Designing a minibinder for a Shewanella periplasmic protein

The site on this periplasmic protein from Shewanella poses a problem of mixed chemistry. Its helices present methionines and other nonpolar side chains alongside polar and positively charged ones. A binder has to fit this uneven surface while balancing the benefit of burying carbon against the cost of taking water away from charges.

Target sequence: MLTQVKTLVLGGLVLSASTVVWADEAEKAFSKEAIECAAYYQISSEAIGAMNAPQMQAVGERLKSSKIESENLAKKYSSEAEVTQAVAAAKARQIESLGGSSNLGALMGKYKEECKNLLADPQKRLDYWTMATM

Starting binder, 66 residues: SEEMRAEIEGLISYNTDILTERYGDREYYEKFLAGLKAEYPDEKLLEILMDILLDLALLHMVDNNQ

Here is the predicted structure of the unmutated complex.
């Protein structure tokens, strides 16, 4: 049974459709968080790659792997097409947020810890969104 | 692990090169980055060195947009 069908006790609700298919607000928020992290990791991987430092190739590959992992988390609750389009949009917005040099640390300051926590314990983040959207 | 320590040394060397090229004073950056080895276990040290590298990479990306 999928995790979105948790131990819900619902009085008076019509649950005759045994659906595990609709994404609730928590799953949508989780997917959006994972999409933002995928974009963040993709930008990070590309920035490392642009330095043309072969000795740092392993760092770039780890960031690319983190991007793929974040995308896979988003795809649990969103279609692949939606995730691909949303990641591209998030990437463009995050690049715009770099603006001039005055915003250099803002991207990492906003995403680094959140995205690390997402990949370390995705269920904890889903639980957080379940609580936050009740 | 032996692989993690090799990666740490590579990151120290590379961050030192970038910082020296950008700001000068190679001995200062060598001492600073090497000093982190005494303060942090290898896993945390690797994380710190990667954060520094990413900051430098983002600076490079912004500089190239001029």
């Amino acid at each position: 049974m999928l995790t979105q069908v948790k131990t819900l006790v619902l009085g008076g609700l019509v649950l005759s459709a045994s659906t595990v298919v609709w994404a609730d607000e928590a799953e949508k928020a989780f997917s959006k968080e994972a999409i933002e992290c995928a974009a963040y990791y993709q930008i990070s991987s590309e920035a490392i790659g642009a330095m043309n430092a072969p000795q740092m190739q392993a760092v770039g590959e780890r960031l690319k792997s983190s991007k793929i992992e974040s995308e896979n988390l988003a795809k649990k609750y969103s279609s692949e097409a939606e995730v691909t389009q949303a990641v591209a949009a998030a990437k463009a917005r995050q690049i715009e947020s770099l603006g001039g040099s005055s915003n250099l640390g803002a991207l990492m300051g906003k995403y680094k810890e959140e995205c690390k926590n997402l990949l370390a314990d995705p269920q904890k983040r889903l639980d957080y969104w379940t609580m936050a959207t009740m | 692990s032996e692989e993690m320590r090799a990666e740490i040394e590579g990151l120290i060397s590379y961050n030192t090169d970038i910082l020296t090229e950008r700001y000068g004073d190679r001995e200062y950056y060598e001492k600073f980055l090497a000093g982190l080895k005494a303060e942090y276990p290898d896993e945390k040290l690797l994380e710190i060195l990667m954060d520094i590298l990413l900051d430098l990479a983002l600076l490079h990306m912004v500089d190239n947009n001029q």

The starting binder meets the target with two helices. Helix 1 lies against target M51, A53, Q55, M56 and R62, while helix 3 covers a broader surface that includes target A47, I48, L104, M108 and K112. All structures and binding changes described here are a computational model's predictions, not observations. Each step tests one mutation against the baseline, meaning the best design so far.

Step 1. Problem: Binder L58, in helix 3, only grazes target A47 and L104. What does L58H do? Solution: It is expected to reduce affinity, so L58 stays. The mutant cannot be placed reliably on the target, which leaves no contacts to interpret. A polar imidazole may be a poor match for these nonpolar neighbours.

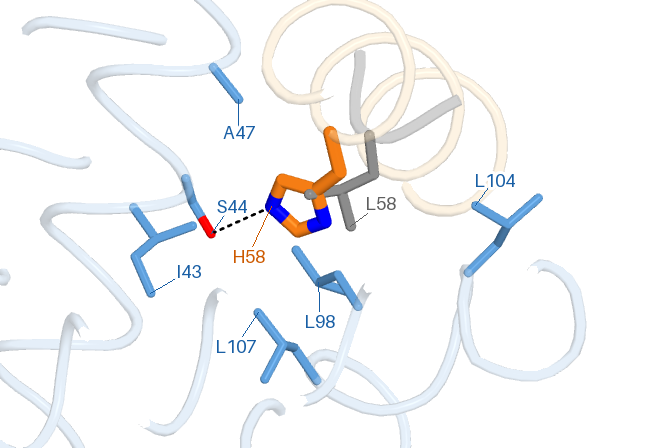
L58H is shown with the old side chain in gray, the new one in orange, and target residues including A47, L98 and L104 in blue. The close-ups each come from a single predicted structure, whose polar contacts are dashed; some don't hold up in repeat predictions, and the text doesn't count them.

Step 2. Problem: Binder D55, in helix 3, makes marginal contact with target M108. How does D55L fare? Solution: The modelled interface improves greatly, and D55L enters the baseline. L55 packs against target L104 and M108, and binder L58 now meets M108 too. The likely reason is that leucine covers a nonpolar patch where a carboxylate is costly to bury.

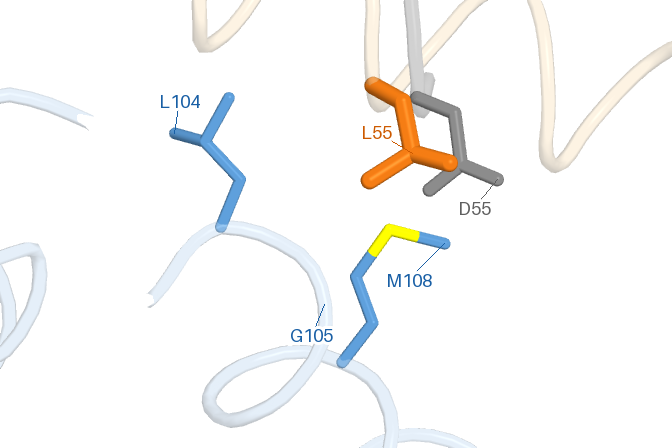
D55L is shown with target L104, G105 and M108.

Step 3. Problem: Binder L53, in helix 3, rests against target I48, M56 and V59. What follows from L53A? Solution: A large predicted gain follows, and the mutation is carried forward. The alanine only brushes target I48 and M56. Elsewhere, binder S13 and D17 gain hydrogen bonds to target Q55 and binder Y14 gains contact with target M51, while binder M61 loses target A47. Removing bulk probably lets the binder settle more comfortably.

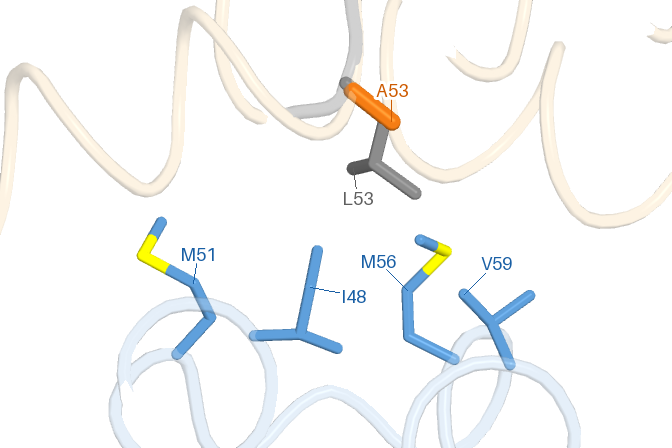
L53A is shown with target I48, M51, M56 and V59.

Step 4. Problem: Binder D51, in helix 3, touches target M108 and forms a salt bridge with target K112. What is the effect of D51V? Solution: Predicted affinity is about the same, and the baseline keeps D51. Valine contacts both target residues without the salt bridge, and binder L58 loses its contact with M108. Compact nonpolar packing may offset the missing charge pair.

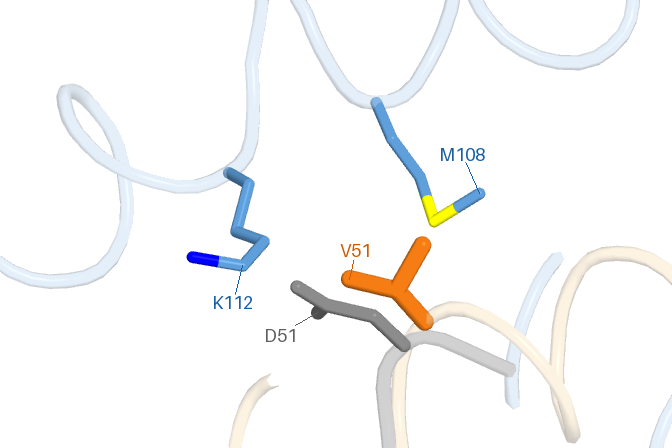
D51V is shown with target M108 and K112.

Step 5. Problem: Binder A53 lightly touches target I48 and M56. What happens when A53G removes its methyl group? Solution: The modelled interface holds about level, so alanine remains. Glycine scarcely reaches target M56. Binder L54 gains contact with target I48 and binder M61 with target A47, but both hydrogen bonds to target Q55 disappear. These changes plausibly cancel.

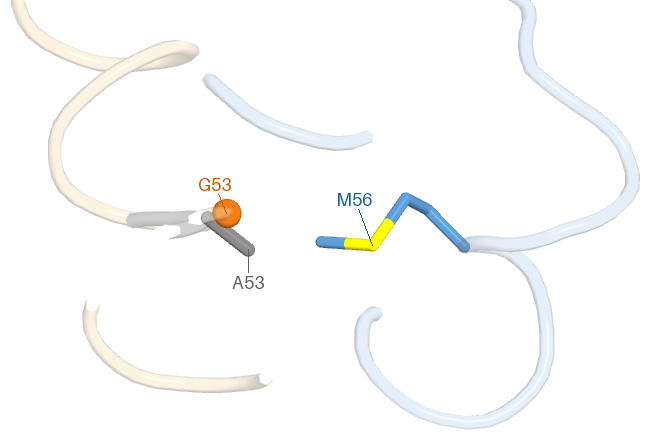
A53G is shown with target M56.

Step 6. Problem: Binder V62, near the end of helix 3, sits against target L98 and the loop residues G100 and S101. How does V62E compare? Solution: It brings a predicted loss and is set aside. Glutamate only skims target L98, G99 and L104. Packing is also lost between binder E47 and target K112, and between binder L55 and target L104. A carboxylate that prefers water probably cannot hold this end of the helix in place as valine does.

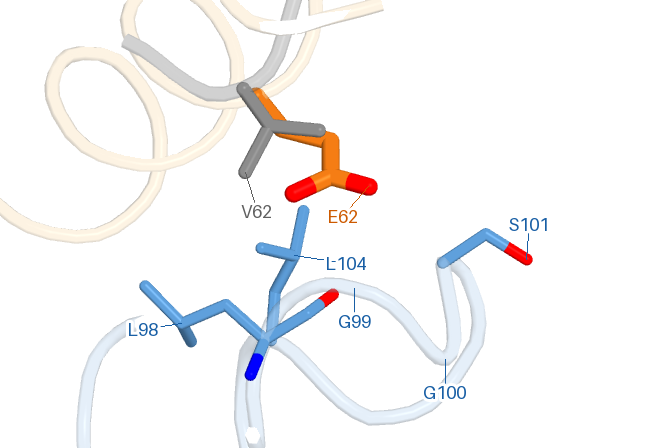
V62E is shown with target L98, G99, G100, S101 and L104.

Step 7. Problem: Binder A57, in helix 3, nestles among target A47, I48 and M51. What does A57I do? Solution: The modelled interface deteriorates, and A57 is retained. Isoleucine keeps those partners and adds target M56, with some new packing elsewhere. However, helix 1 loses its hydrogen bonds to target Q55, and binder Y14 loses target M51. The added bulk seems to shift the binder, so extra contact need not mean a better fit.

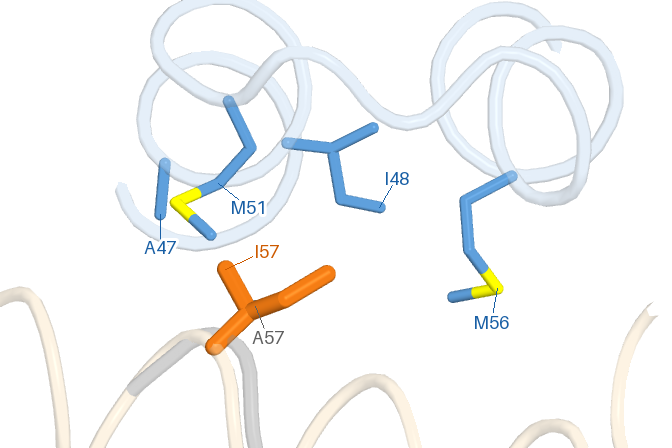
A57I is shown with target A47, I48, M51 and M56.

Step 8. Problem: Binder D51 lies against target M108 and pairs with the charge of target K112. What comes of D51W? Solution: The mutation is expected to reduce affinity sharply and is not kept. Tryptophan contacts target M108, G109 and K112, and binder L58 gains target L104. The salt bridge is gone, but valine gives that up at no clear cost, so the size of the indole ring is the likelier difficulty.

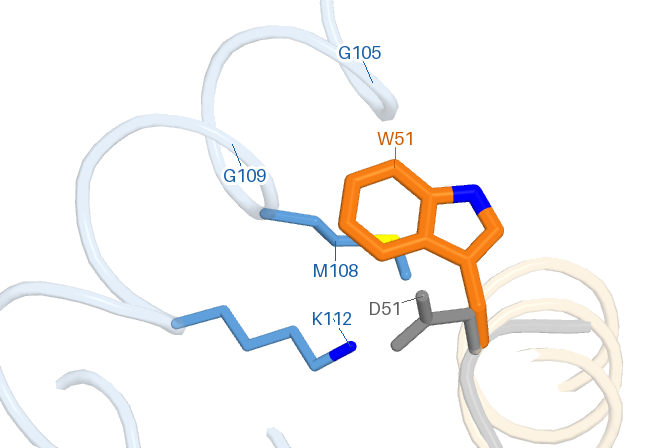
D51W is shown with target G105, M108, G109 and K112.

Step 9. Problem: Binder L54, within helix 3, contacts target S44 and M108. How does the design respond to L54P? Solution: The predicted loss is large, and leucine stays. No dependable bound structure emerges. Proline lacks the backbone NH needed for a helical hydrogen bond, so it probably distorts the helix that supplies most of the interface.

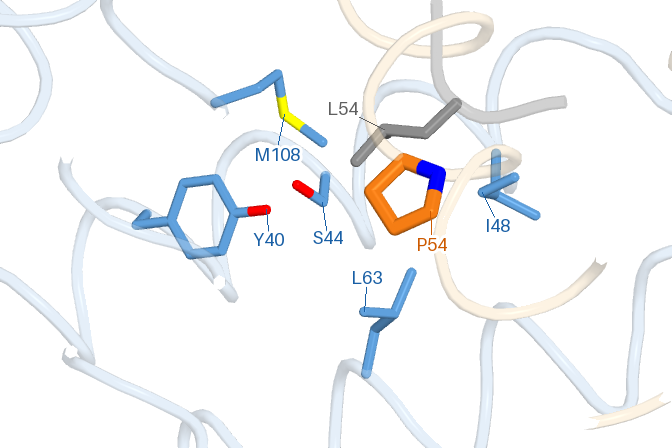
L54P is shown with target Y40, S44, I48, L63 and M108.

Step 10. Problem: Binder Y14, in helix 1, lies across target M51, A53, Q55 and M56. What is the effect of Y14K? Solution: It is expected to enhance affinity, and K14 joins the baseline. Lysine keeps only target A53 and Q55, and the hydrogen bonds from binder S13 and D17 to Q55 are lost. In exchange, binder L11 gains target V59 and binder A53 packs against target M56. Removing the ring may let these other residues seat better, though the contacts do not settle the cause.

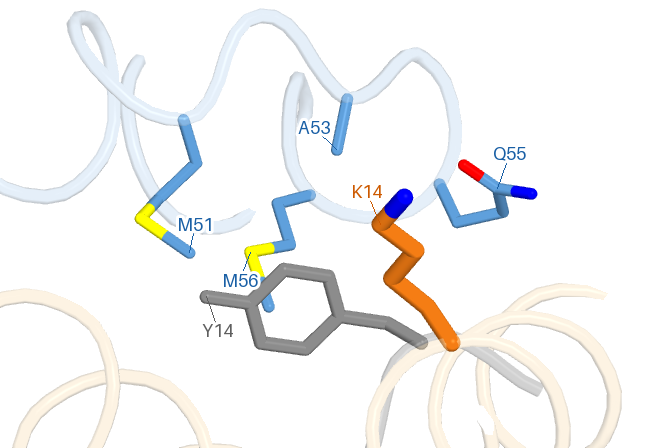
Y14K is shown with target M51, A53, Q55 and M56.

Step 11. Problem: The methyl group of binder A57 faces target A47, I48 and M51. What follows from A57E? Solution: The modelled interface deteriorates severely, leaving the baseline unchanged. The mutant's position on the target is uncertain. Glutamate would presumably force both extra volume and an unpaired charge into a tight nonpolar space.

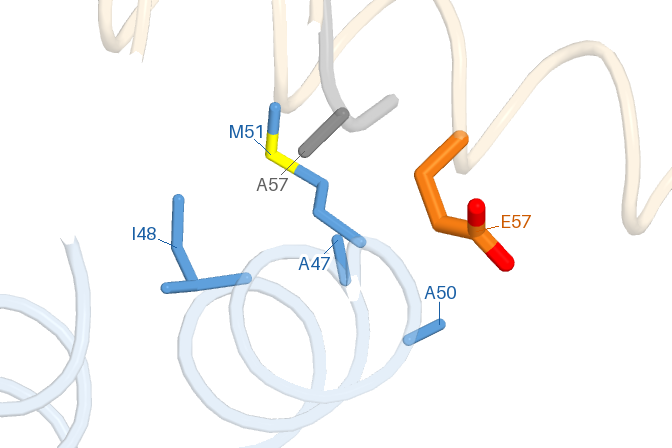
A57E is shown with target A47, I48, A50 and M51.

Step 12. Problem: In the current baseline, binder L54 touches target S44, I48 and M108. How does L54I fare? Solution: There is no clear predicted gain or loss, so L54 is kept. Isoleucine retains target I48 and M108 and trades S44 for V59 and L63. The position appears to accept either shape of a nonpolar side chain this size.

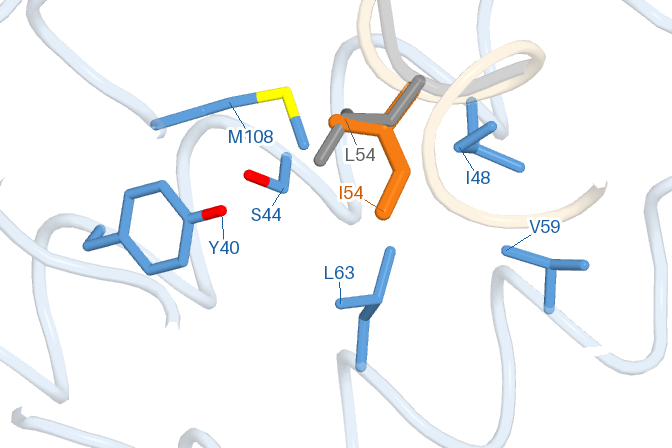
L54I is shown with target residues including S44, I48, V59, L63 and M108.

Step 13. Problem: Binder K14 runs alongside target A53 and Q55. What does K14L do? Solution: A predicted loss results, and lysine stays. Leucine keeps both partners and reaches target M56, while binder L11 and A53 each lose their packing against that methionine. Leucine may be gaining its contact at their expense.

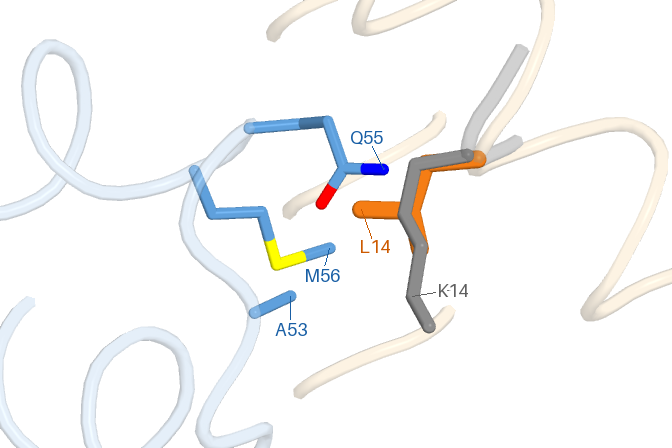
K14L is shown with target A53, Q55 and M56.

Step 14. Problem: Binder A53 now packs against target M56. How does A53M compare? Solution: Affinity is expected to fall steeply, so the mutation is dropped. Methionine has the same partner, and the contacts alone do not explain the result. Since leucine also fares poorly here while glycine is tolerated, crowding is a reasonable inference.

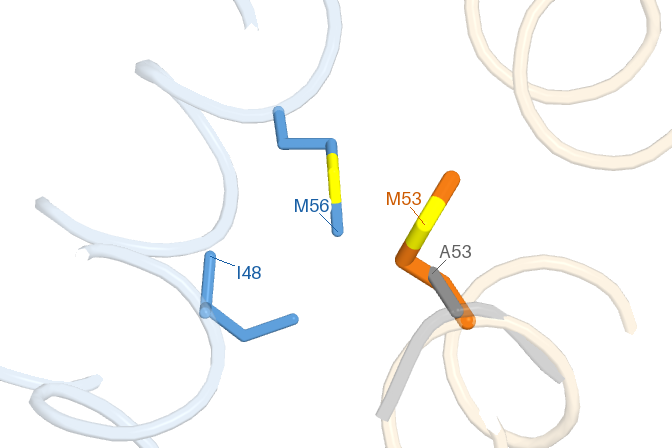
A53M is shown with target I48 and M56.

Step 15. Problem: Binder A57 still contacts target A47, I48 and M51. What happens with A57V? Solution: It causes a large predicted loss, and alanine remains. The model finds no trustworthy placement for this variant. Valine branches next to the backbone and favors helices less than alanine, and either feature could hurt. Why the larger isoleucine costs less, on an earlier baseline, is unclear.

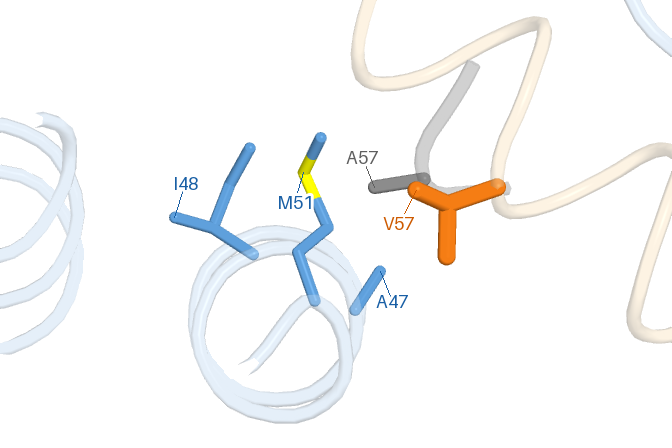
A57V is shown with target A47, I48 and M51.

Step 16. Problem: Binder D51 contacts target M108 and makes its salt bridge to target K112. What is the effect of D51L? Solution: The modelled interface deteriorates, so D51 is retained. Leucine touches K112 but gives up both the salt bridge and M108. Valine keeps the M108 contact, which suggests that replacing the charge is tolerable only when the new shape fits.

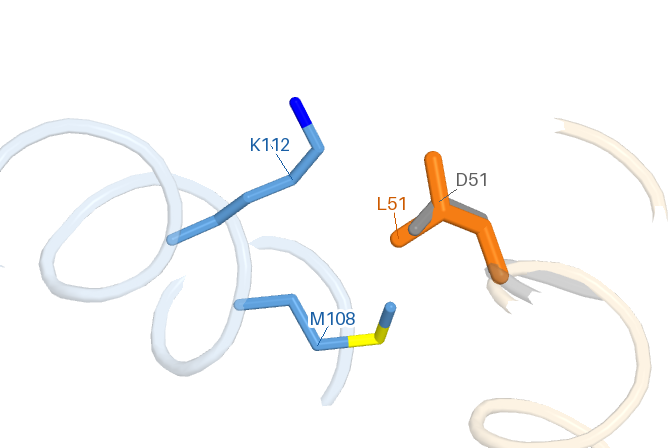
D51L is shown with target M108 and K112.

Step 17. Problem: Binder K14 rests on target A53 and Q55. What comes of K14I? Solution: Expected affinity is essentially unchanged, and the baseline keeps K14. Like leucine, isoleucine holds both partners and adds target M56, but it does so without displacing other binder contacts. This suggests that shape matters more here than a positive charge.

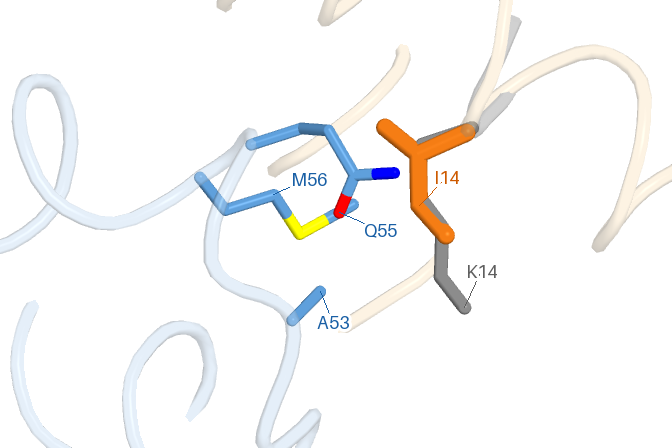
K14I is shown with target A53, Q55 and M56.

The best design overall carries D55L, L53A and Y14K. Its interface is modelled with confidence, and it shows a large predicted gain over the start.

Final binder: SEEMRAEIEGLISKNTDILTERYGDREYYEKFLAGLKAEYPDEKLLEILMDIALLLALLHMVDNNQ

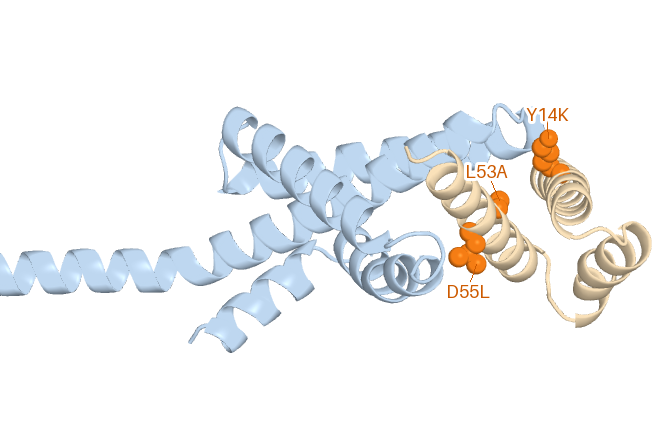
The final complex is shown with the target in pale blue, the binder in pale orange, and the side chains changed by Y14K, L53A and D55L as orange spheres.

The predictions favor a binder whose helix 3 lays medium-sized nonpolar side chains along this target. Leucine or isoleucine at binder position 54 covers target I48 and M108, binder L55 covers target L104 and M108 with support from binder L58, and binder V62 meets target L98 and the adjoining loop. Facing target A47, I48, M51 and M56, small residues are favored: alanine or glycine at binder position 53 and alanine at 57.

Binder position 51 suits aspartate, which pairs with target K112, or the compact valine. In helix 1, position 14 does best with lysine or isoleucine beside target A53 and Q55. Binder E7 and E47 form modelled salt bridges to target R62 and K112 respectively, though no mutation tests their worth. The predictions argue against bulk at binder positions 53 and 57, acidic residues at 55, 57 and 62, histidine at 58, leucine or tryptophan at 51, tyrosine or leucine at 14, and proline in the middle of helix 3.